# An antibody Fv against a loop of a DUF2188 domain-containing protein

The binder covers a loop of charged and aromatic residues on the target, a DUF2188 domain-containing protein, along with parts of the neighbouring strands. Every structure and binding outcome here is predicted by computation rather than measured.

Target sequence: MSIRSLAKNLPADPDKAGWVLGWGVLRDRYPWHFVDVFADQTTARAEAQRRGAGYVVEFGSHRLGSDEFVCGVTPPEG

Starting design: VH: QVQLQESGAEVMKPGASVKISCKATGYLSQKDSFEWVKQRPGHGLEWIGEISYRSGRTYYNEKFKGKATFTADTSSNTAYMQLSSLTSEDSAVYYCARYSDDDIYWGQGTTLTVSS VL: DIELTQSPATLSVTPGDSVSLSCRASQSVGSNLHWYQQKSHESPRLLIKYASTLDSGIPSRFSGSGSGTDFTLSINSVETEDFGMYFCQQVGGEPKTFGGGTKLEIK

Predicted structure:
């Protein structure tokens, strides 16, 4: 079950109108599945661990109102 | 018409390595994986593993760890599988397949013959 | 590994007959099961995805049903182009696995 988070409270992606930045939890293999995006990495890691095999945490950009998530964005704190 | 194109048939000697390519046409996203399947007469279809296209994450069937290695080149929409230390047991048809949300497409297959 | 047992191994029919092909998983895969047709010297062709969803361009005489461990591919009124091999594949567990196949042949 995919549950939308309070993603609208995350920082806007400066490069993509309508997108927000955060820690995404997803199944990064077929069958693909975007779970949710979180403000902090620890919460995201706990969710990925709860979901089990194939679920990962990536910092990235999420299009509000969708299941779209683009990995490969550098997090604000290195 | 053709969505996946694999490299051509190979004849190899035992102990060699071979690299099979699988080129996709069209847009690929992080939801795409390239999956590799081995088919021999009498052994059916065996899933070798997959590579997540954009992230490069790989997942291998334990039976093929050490035998198969996956890579991808996102600039050319091409996935690769290298098979190492070839033996006669590696003689087979090898398929790549593109698995995504809504679509599954298969390449035409690459026949590998390992002969001394 | 999740084993997929397909039965029967061979099914001999006359065009116009209706048939059902079975795929049984050793443990639940939910609805994470696909059906493929493979003709001689060709790559697999997707027929049914996620147990019951007909792939685009596949004739409506094909249908899929089941969930969990027991799955069925049905062909209503077999046509001559339907003869060949049929495989199920589970994508719910690791590693992904295929059934041994059912050969559909002319009687």
């Amino acid at each position: 079950m995919s549950i939308r988070s309070l993603a609208k409270n995350l920082p806007a992606d400066p490069d993509k109108a309508g997108w927000v930045l955060g820690w995404g939890v997803l199944r990064d293999r077929y069958p693909w599945h975007f779970v949710d995006v979180f403000a902090d990495q620890t919460t995201a890691r706990a969710e990925a661990q709860r979901r089990g095999a194939g679920y990962v945490v990536e910092f990235g950009s999420h299009r509000l109102g969708s299941d779209e998530f683009v990995c490969g964005v550098t997090p604000p704190e290195g | 018409q053709v969505q996946l194109q694999e490299s051509g048939a190979e004849v190899m000697k035992p102990g060699a390595s071979v690299k099979i390519s699988c080129k996709a046409t069209g847009y690929l996203s992080q939801k795409d994986s390239f999956e590799w399947v081995k088919q021999r007469p009498g052994h059916g279809l065996e899933w070798i593993g997959e590579i997540s296209y954009r992230s490069g994450r790989t997942y291998y069937n334990e039976k093929f760890k050490g035998k198969a290695t996956f890579t991808a080149d996102t600039s050319s929409n091409t996935a690769y599988m290298q098979l190492s230390s070839l033996t006669s047991e590696d003689s087979a048809v090898y398929y790549c397949a593109r698995y995504s949300d809504d679509d599954i497409y298969w390449g035409q297959g690459t026949t590998l013959t390992v002969s001394s | 590994d999740i084993e997929l047992t397909q039965s029967p191994a061979t099914l001999s029919v006359t065009p116009g007959d209706s048939v059902s092909l079975s795929c049984r998983a050793s443990q639940s895969v939910g609805s994470n099961l696909h059906w493929y047709q493979q003709k001689s010297h060709e790559s697999p062709r997707l027929l049914i995805k996620y147990a019951s969803t007909l792939d685009s361009g596949i004739p409506s005489r094909f249908s899929g049903s089941g969930s969990g461990t027991d799955f069925t591919l049905s062909i209503n009124s077999v046509e001559t182009e339907d003869f060949g091999m049929y495989f199920c594949q589970q994508v719910g567990g690791e590693p992904k696995t295929f059934g041994g196949g059912t050969k559909l042949e002319i009687k």

Numbering runs sequentially along each chain. Binder residues are marked VH or VL.

The target loop presents D28, R29, Y30, P31 and W32. In the starting design, CDR-H2 meets D28 and R29 and reaches across to target V56 and E58. Target Y30 sits among VH Y99 and VL H34, Y50, V91 and K96. To one side, CDR-H1 lies against target W32 and hydrogen bonds to the backbone of F69 and C71.

## The target's charged patch and the surroundings of Y30

Changing R to I at position 57 and S to T at position 100, both in VH, is predicted to weaken binding. VH R57 forms salt bridges with target D28 and E58 and rests against V56, while VH S100 only grazes Y30. The mutant cannot be placed reliably on the target, so its contacts are unknown. Isoleucine cannot pair with acids, which is a plausible cost, but either mutation could be responsible.

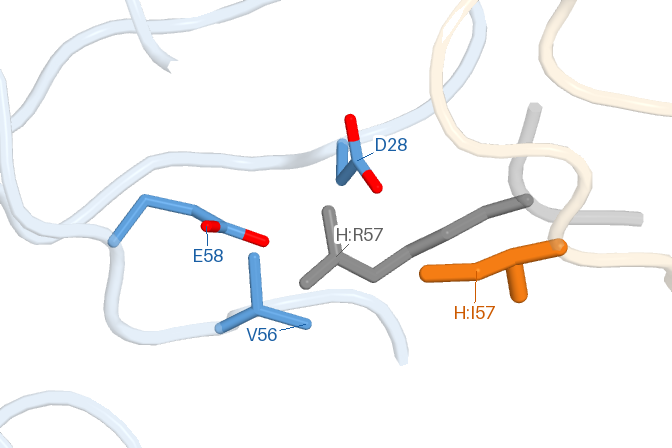
R to I at VH position 57 near target D28, V56 and E58, with the old side chain gray, the new one orange and the target's residues blue. Throughout, dashed lines are the polar contacts of just the one model drawn; the text goes by what most predictions agree on, which may be fewer bonds.

Carrying Y to F at position 50 of VL, the binder is expected to bind about as well as the starting design. The tyrosine hydrogen bonds to target Y30, whereas phenylalanine, lacking the hydroxyl, packs against Y30 and P31. Elsewhere, VH Y59 gains a hydrogen bond to target D28, and VH Q30 trades target W32 for V70. The hydroxyl seems dispensable, but the mutation is not kept.

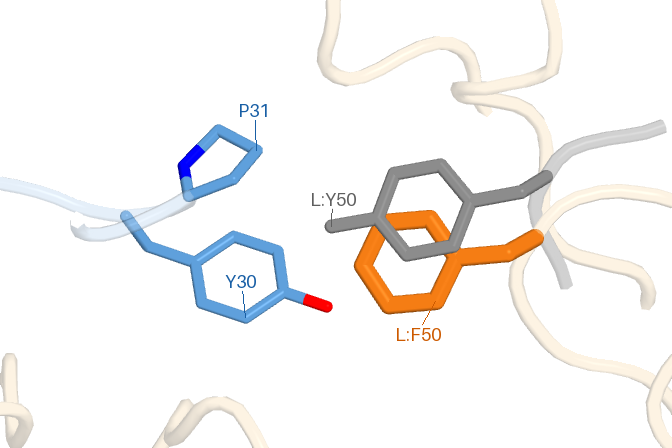
Y to F at VL position 50, with target Y30 and P31.

The mutant with Y to M at position 59 and S to F at position 100, both in VH, shows greatly reduced predicted binding. VH Y59 lays its ring against target R29, a common way to support an arginine. Methionine offers no flat face, and phenylalanine adds bulk near target Y30. Either could matter, and no dependable binding arrangement emerges to distinguish them.

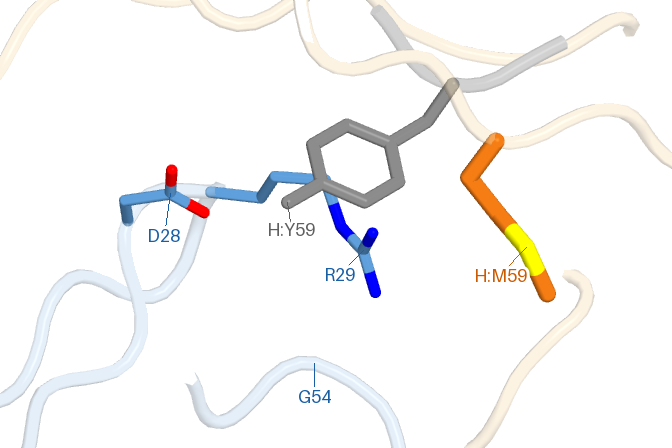
Y to M at VH position 59, with target D28, R29 and G54.

Changing E to R at position 35 and Y to P at position 59, both in VH, sharply weakens modelled binding. VH E35 has only a glancing contact with target Y30, but arginine reverses its charge near a loop that already carries R29. Proline removes the aromatic support for R29 and may distort the binder's backbone. These remain inferences, as the mutant's position on the target is uncertain.

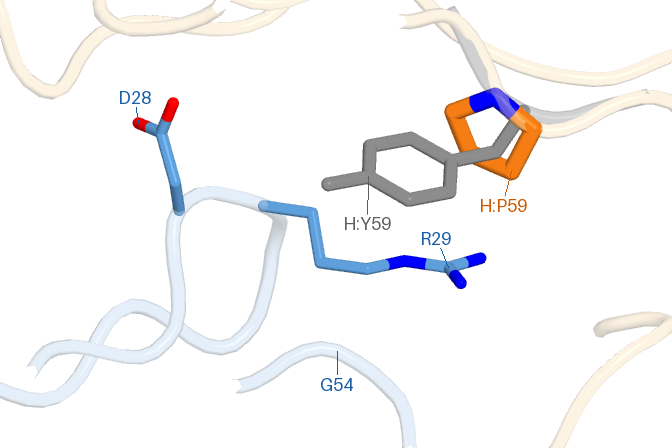
Y to P at VH position 59, with the mutant laid onto the earlier design's pose beside target D28, R29 and G54.

Carrying R to K at position 57 and S to Q at position 100, both in VH, the binder is predicted to be weaker than the starting design. Again, no trustworthy complex forms in the model. Lysine keeps the positive charge but lacks arginine's broad, forked end, which may be needed to span target D28 and E58. The larger residue at VH 100 is an equally open explanation.

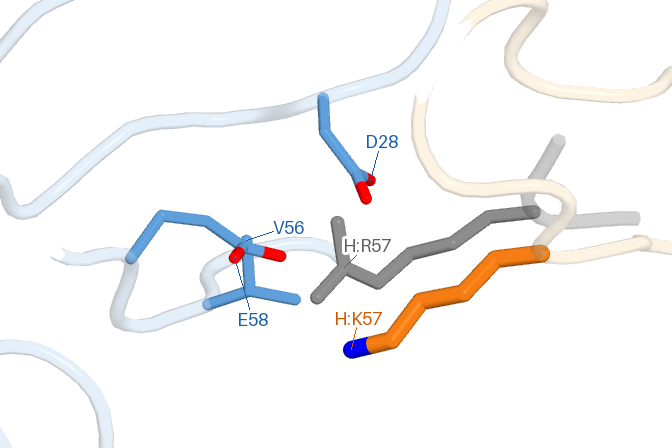
R to K at VH position 57, with target D28, V56 and E58.

## CDR-L3 and the heavy-chain side of target R29

The mutant with P to E at position 95 of VL shows improved predicted binding. Neither residue makes lasting contact with the target, but the neighbouring VL E94 gains a hydrogen bond from its backbone to target R29. Removing proline may let CDR-L3 settle closer, and the added negative charge may suit the nearby arginine. This becomes the best design so far.

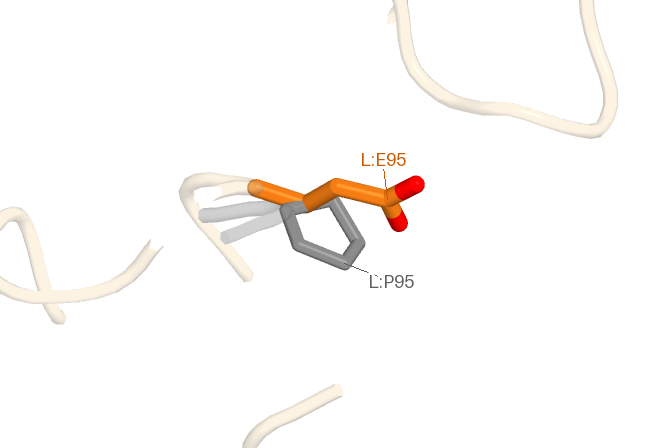
P to E at VL position 95, with no target residue close enough to be drawn.

Changing Y to P at position 59 and S to F at position 100, both in VH, is predicted to weaken binding severely. The ring against target R29 is removed, a small residue near Y30 becomes bulky, and the mutant has no reliable placement. Each mutation has appeared in another much weaker pair, but never alone, so their effects remain entangled.

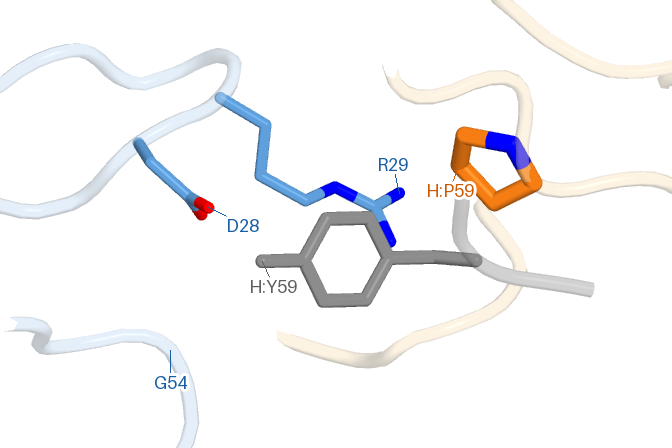
Y to P at VH position 59, with target D28, R29 and G54.

Carrying Y to W at position 99 of VH and K to Y at position 96 of VL, the binder is expected to be stronger than the best design so far. VH W99 packs against target Y30, as the tyrosine did. VL K96 held a positive charge close to target R29, an unfavourable pairing. VL Y96 removes that repulsion, hydrogen bonds to target R27 and R29, and packs against R29 while preserving the contacts with Y30 and its backbone.

Nearby, VH E50 gains packing against target Y30, and VH Y59 gains a hydrogen bond to the backbone of D28. The visible changes centre on VL 96, but the result belongs to the pair, and both are carried forward.

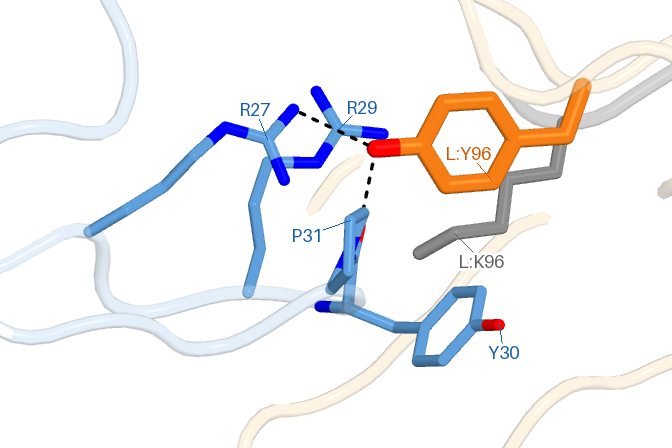
K to Y at VL position 96, with target R27, R29, Y30 and P31.

## CDR-L1 and CDR-H2

The mutant with S to N at position 31 of VL shows essentially unchanged predicted binding. Neither side chain engages the target consistently, so exchanging one small polar residue for another probably has little to act on. The serine stays.

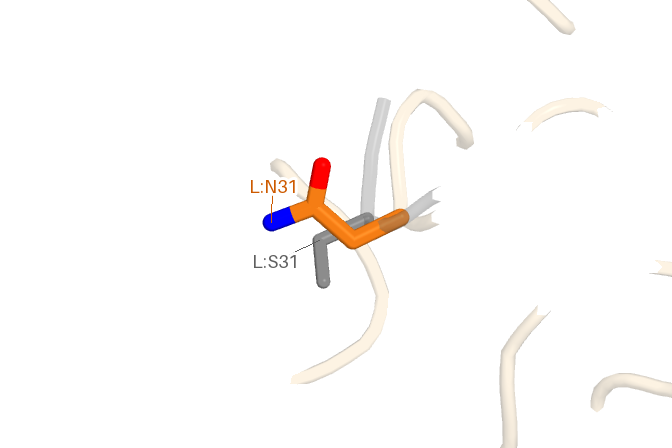
S to N at VL position 31, with no target residue near enough to be drawn.

Changing E to F at position 50 and R to S at position 57, both in VH, greatly weakens predicted binding. VH E50 forms a salt bridge with target R29, hydrogen bonds to the Y30 backbone and packs against both residues. Phenylalanine retains only the packing against R29. Serine at VH 57 merely brushes target D28, giving up the salt bridges to D28 and E58 and the contact with V56. VH S52 and Y59 also lose contacts with D28. Dismantling the charge pairing on both sides of the loop probably accounts for the large drop.

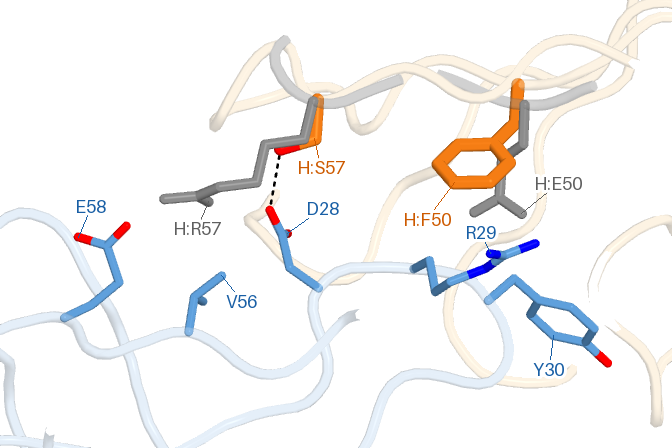
E to F at VH position 50 and R to S at VH position 57, with target D28, R29, Y30, V56 and E58.

Carrying S to K at position 52 of VH, the binder is predicted to be far weaker than the best design so far. Lysine might seem a natural partner for target D28, yet it only repeats the serine's packing and backbone hydrogen bond, with no salt bridge. Meanwhile, VH E50 loses its hold on target Y30, and VH S55 loses its hydrogen bond to D28. New contacts from VH Y59 to D28 and VL Y50 to Y30 evidently do not compensate. The long side chain probably disturbs a close fit that serine allows.

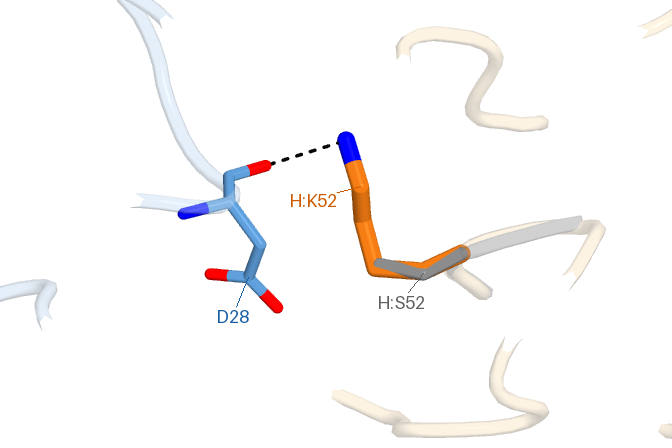
S to K at VH position 52 beside target D28, with the old binder laid onto the new pose.

## The pocket around target Y30

The mutant with D to E at position 101 of VH and V to L at position 91 of VL shows improved modelled binding. Both acids at VH 101 only skim target Y30, and both hydrophobic residues at VL 91 pack against it. The new contact lies elsewhere, between VL E94 and target A53. Leucine may fill the pocket better, but the contacts do not clearly explain the gain or assign it to either mutation. Both join the best design so far.

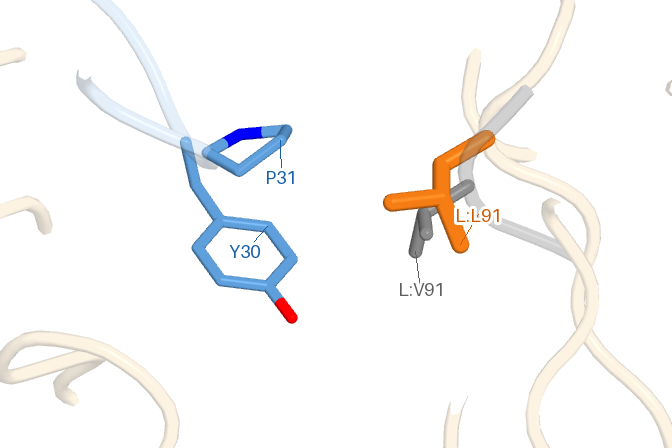
V to L at VL position 91, with target Y30 and P31.

Changing W to Y at position 99 of VH and Y to K at position 96 of VL is predicted to weaken binding. This reverses the earlier pair. VH Y99 still packs against target Y30, and VL K96 still hydrogen bonds to its backbone. However, the lysine loses the tyrosine's other contacts and puts positive charge near target R27 and R29. VH E50 also stops packing against Y30. The reversal supports the pair's value, again without separating its members.

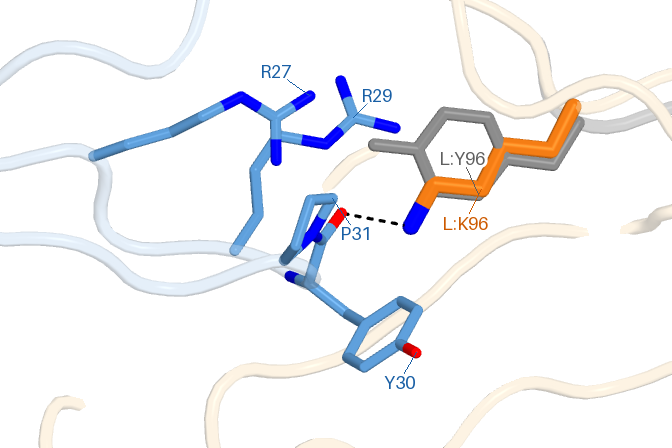
Y to K at VL position 96, with target R27, R29, Y30 and P31.

Carrying E to V at position 50 of VH, the binder is expected to be weaker than the best design so far. Valine hardly reaches target R29, and the salt bridge and contacts with Y30 disappear. The losses spread: VH R57 no longer packs against target D28, and VH Q30 loses its hydrogen bonds to the F69 and C71 backbone. This single mutation shows that the glutamate matters in its own right, perhaps by helping to seat the whole binder.

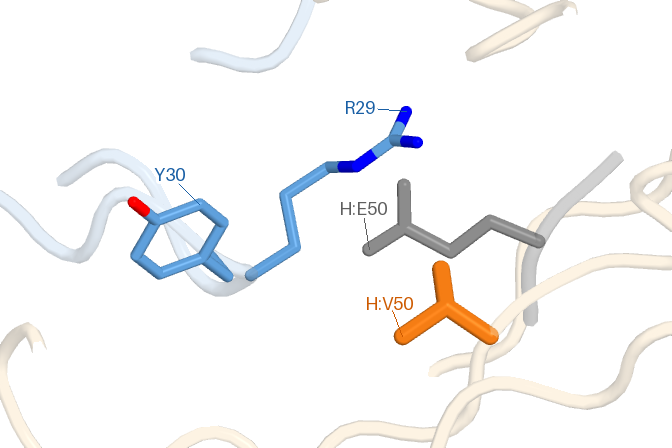
E to V at VH position 50, with target R29 and Y30.

The mutant with S to V at position 33 of VH shows about the same predicted binding. Serine scarcely meets target Y30, while valine packs against R29 and Y30. In exchange, VH E50 loses packing against Y30, and VH S52 and Y59 lose contacts with D28. The gains and losses appear to cancel, and the mutation is not kept.

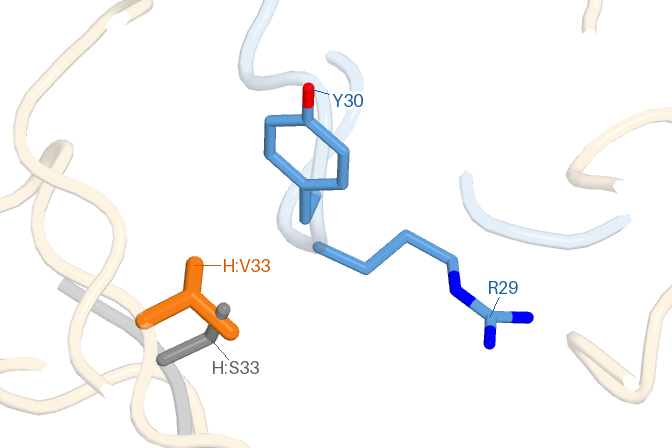
S to V at VH position 33, with target R29 and Y30.

## What this target wants from a binder

The best design overall carries W99 and E101 in VH, and L91, E95 and Y96 in VL. It is predicted to bind far better than the starting design, although its modelled interface is only moderately certain.

Final design: VH: QVQLQESGAEVMKPGASVKISCKATGYLSQKDSFEWVKQRPGHGLEWIGEISYRSGRTYYNEKFKGKATFTADTSSNTAYMQLSSLTSEDSAVYYCARWSEDDIYWGQGTTLTVSS VL: DIELTQSPATLSVTPGDSVSLSCRASQSVGSNLHWYQQKSHESPRLLIKYASTLDSGIPSRFSGSGSGTDFTLSINSVETEDFGMYFCQQLGGEEYTFGGGTKLEIK

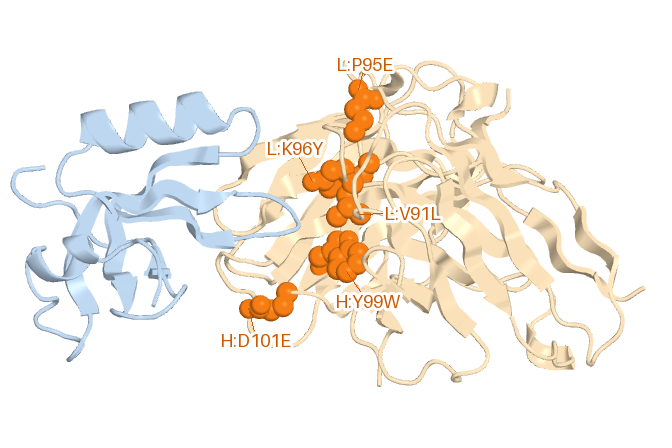
The whole final complex, with the target pale blue, the binder pale orange and side chains that differ from the start shown as orange spheres.

The predictions favor a binder built around target D28, R29 and Y30. For R29, they favor glutamate at VH 50 and a neutral, hydrogen-bonding aromatic at VL 96, where tyrosine also reaches R27. Glutamate is preferred to proline at VL 95, apparently through an indirect effect. For D28, they favor a small serine at VH 52. Arginine at VH 57, spanning target D28 and E58, and tyrosine at VH 59, against R29, also look worth keeping, though neither was changed alone.

Target Y30 is best served by aromatic and hydrophobic walls: VH W99 and VL L91, each introduced as part of a pair, and a ring at VL 50, where tyrosine and phenylalanine fare alike. The CDR-H1 contacts with target W32, F69 and C71 are present in the final design, but the residues making them are untested.

The predictions argue against lysine at VH 52, hydrophobic replacements for VH E50 and, less directly, positive charge at VL 96. Every mutant that enlarges VH S100 also fares worse, though always alongside another mutation. Extra packing is no sure gain when it comes at the expense of the contacts already holding the loop.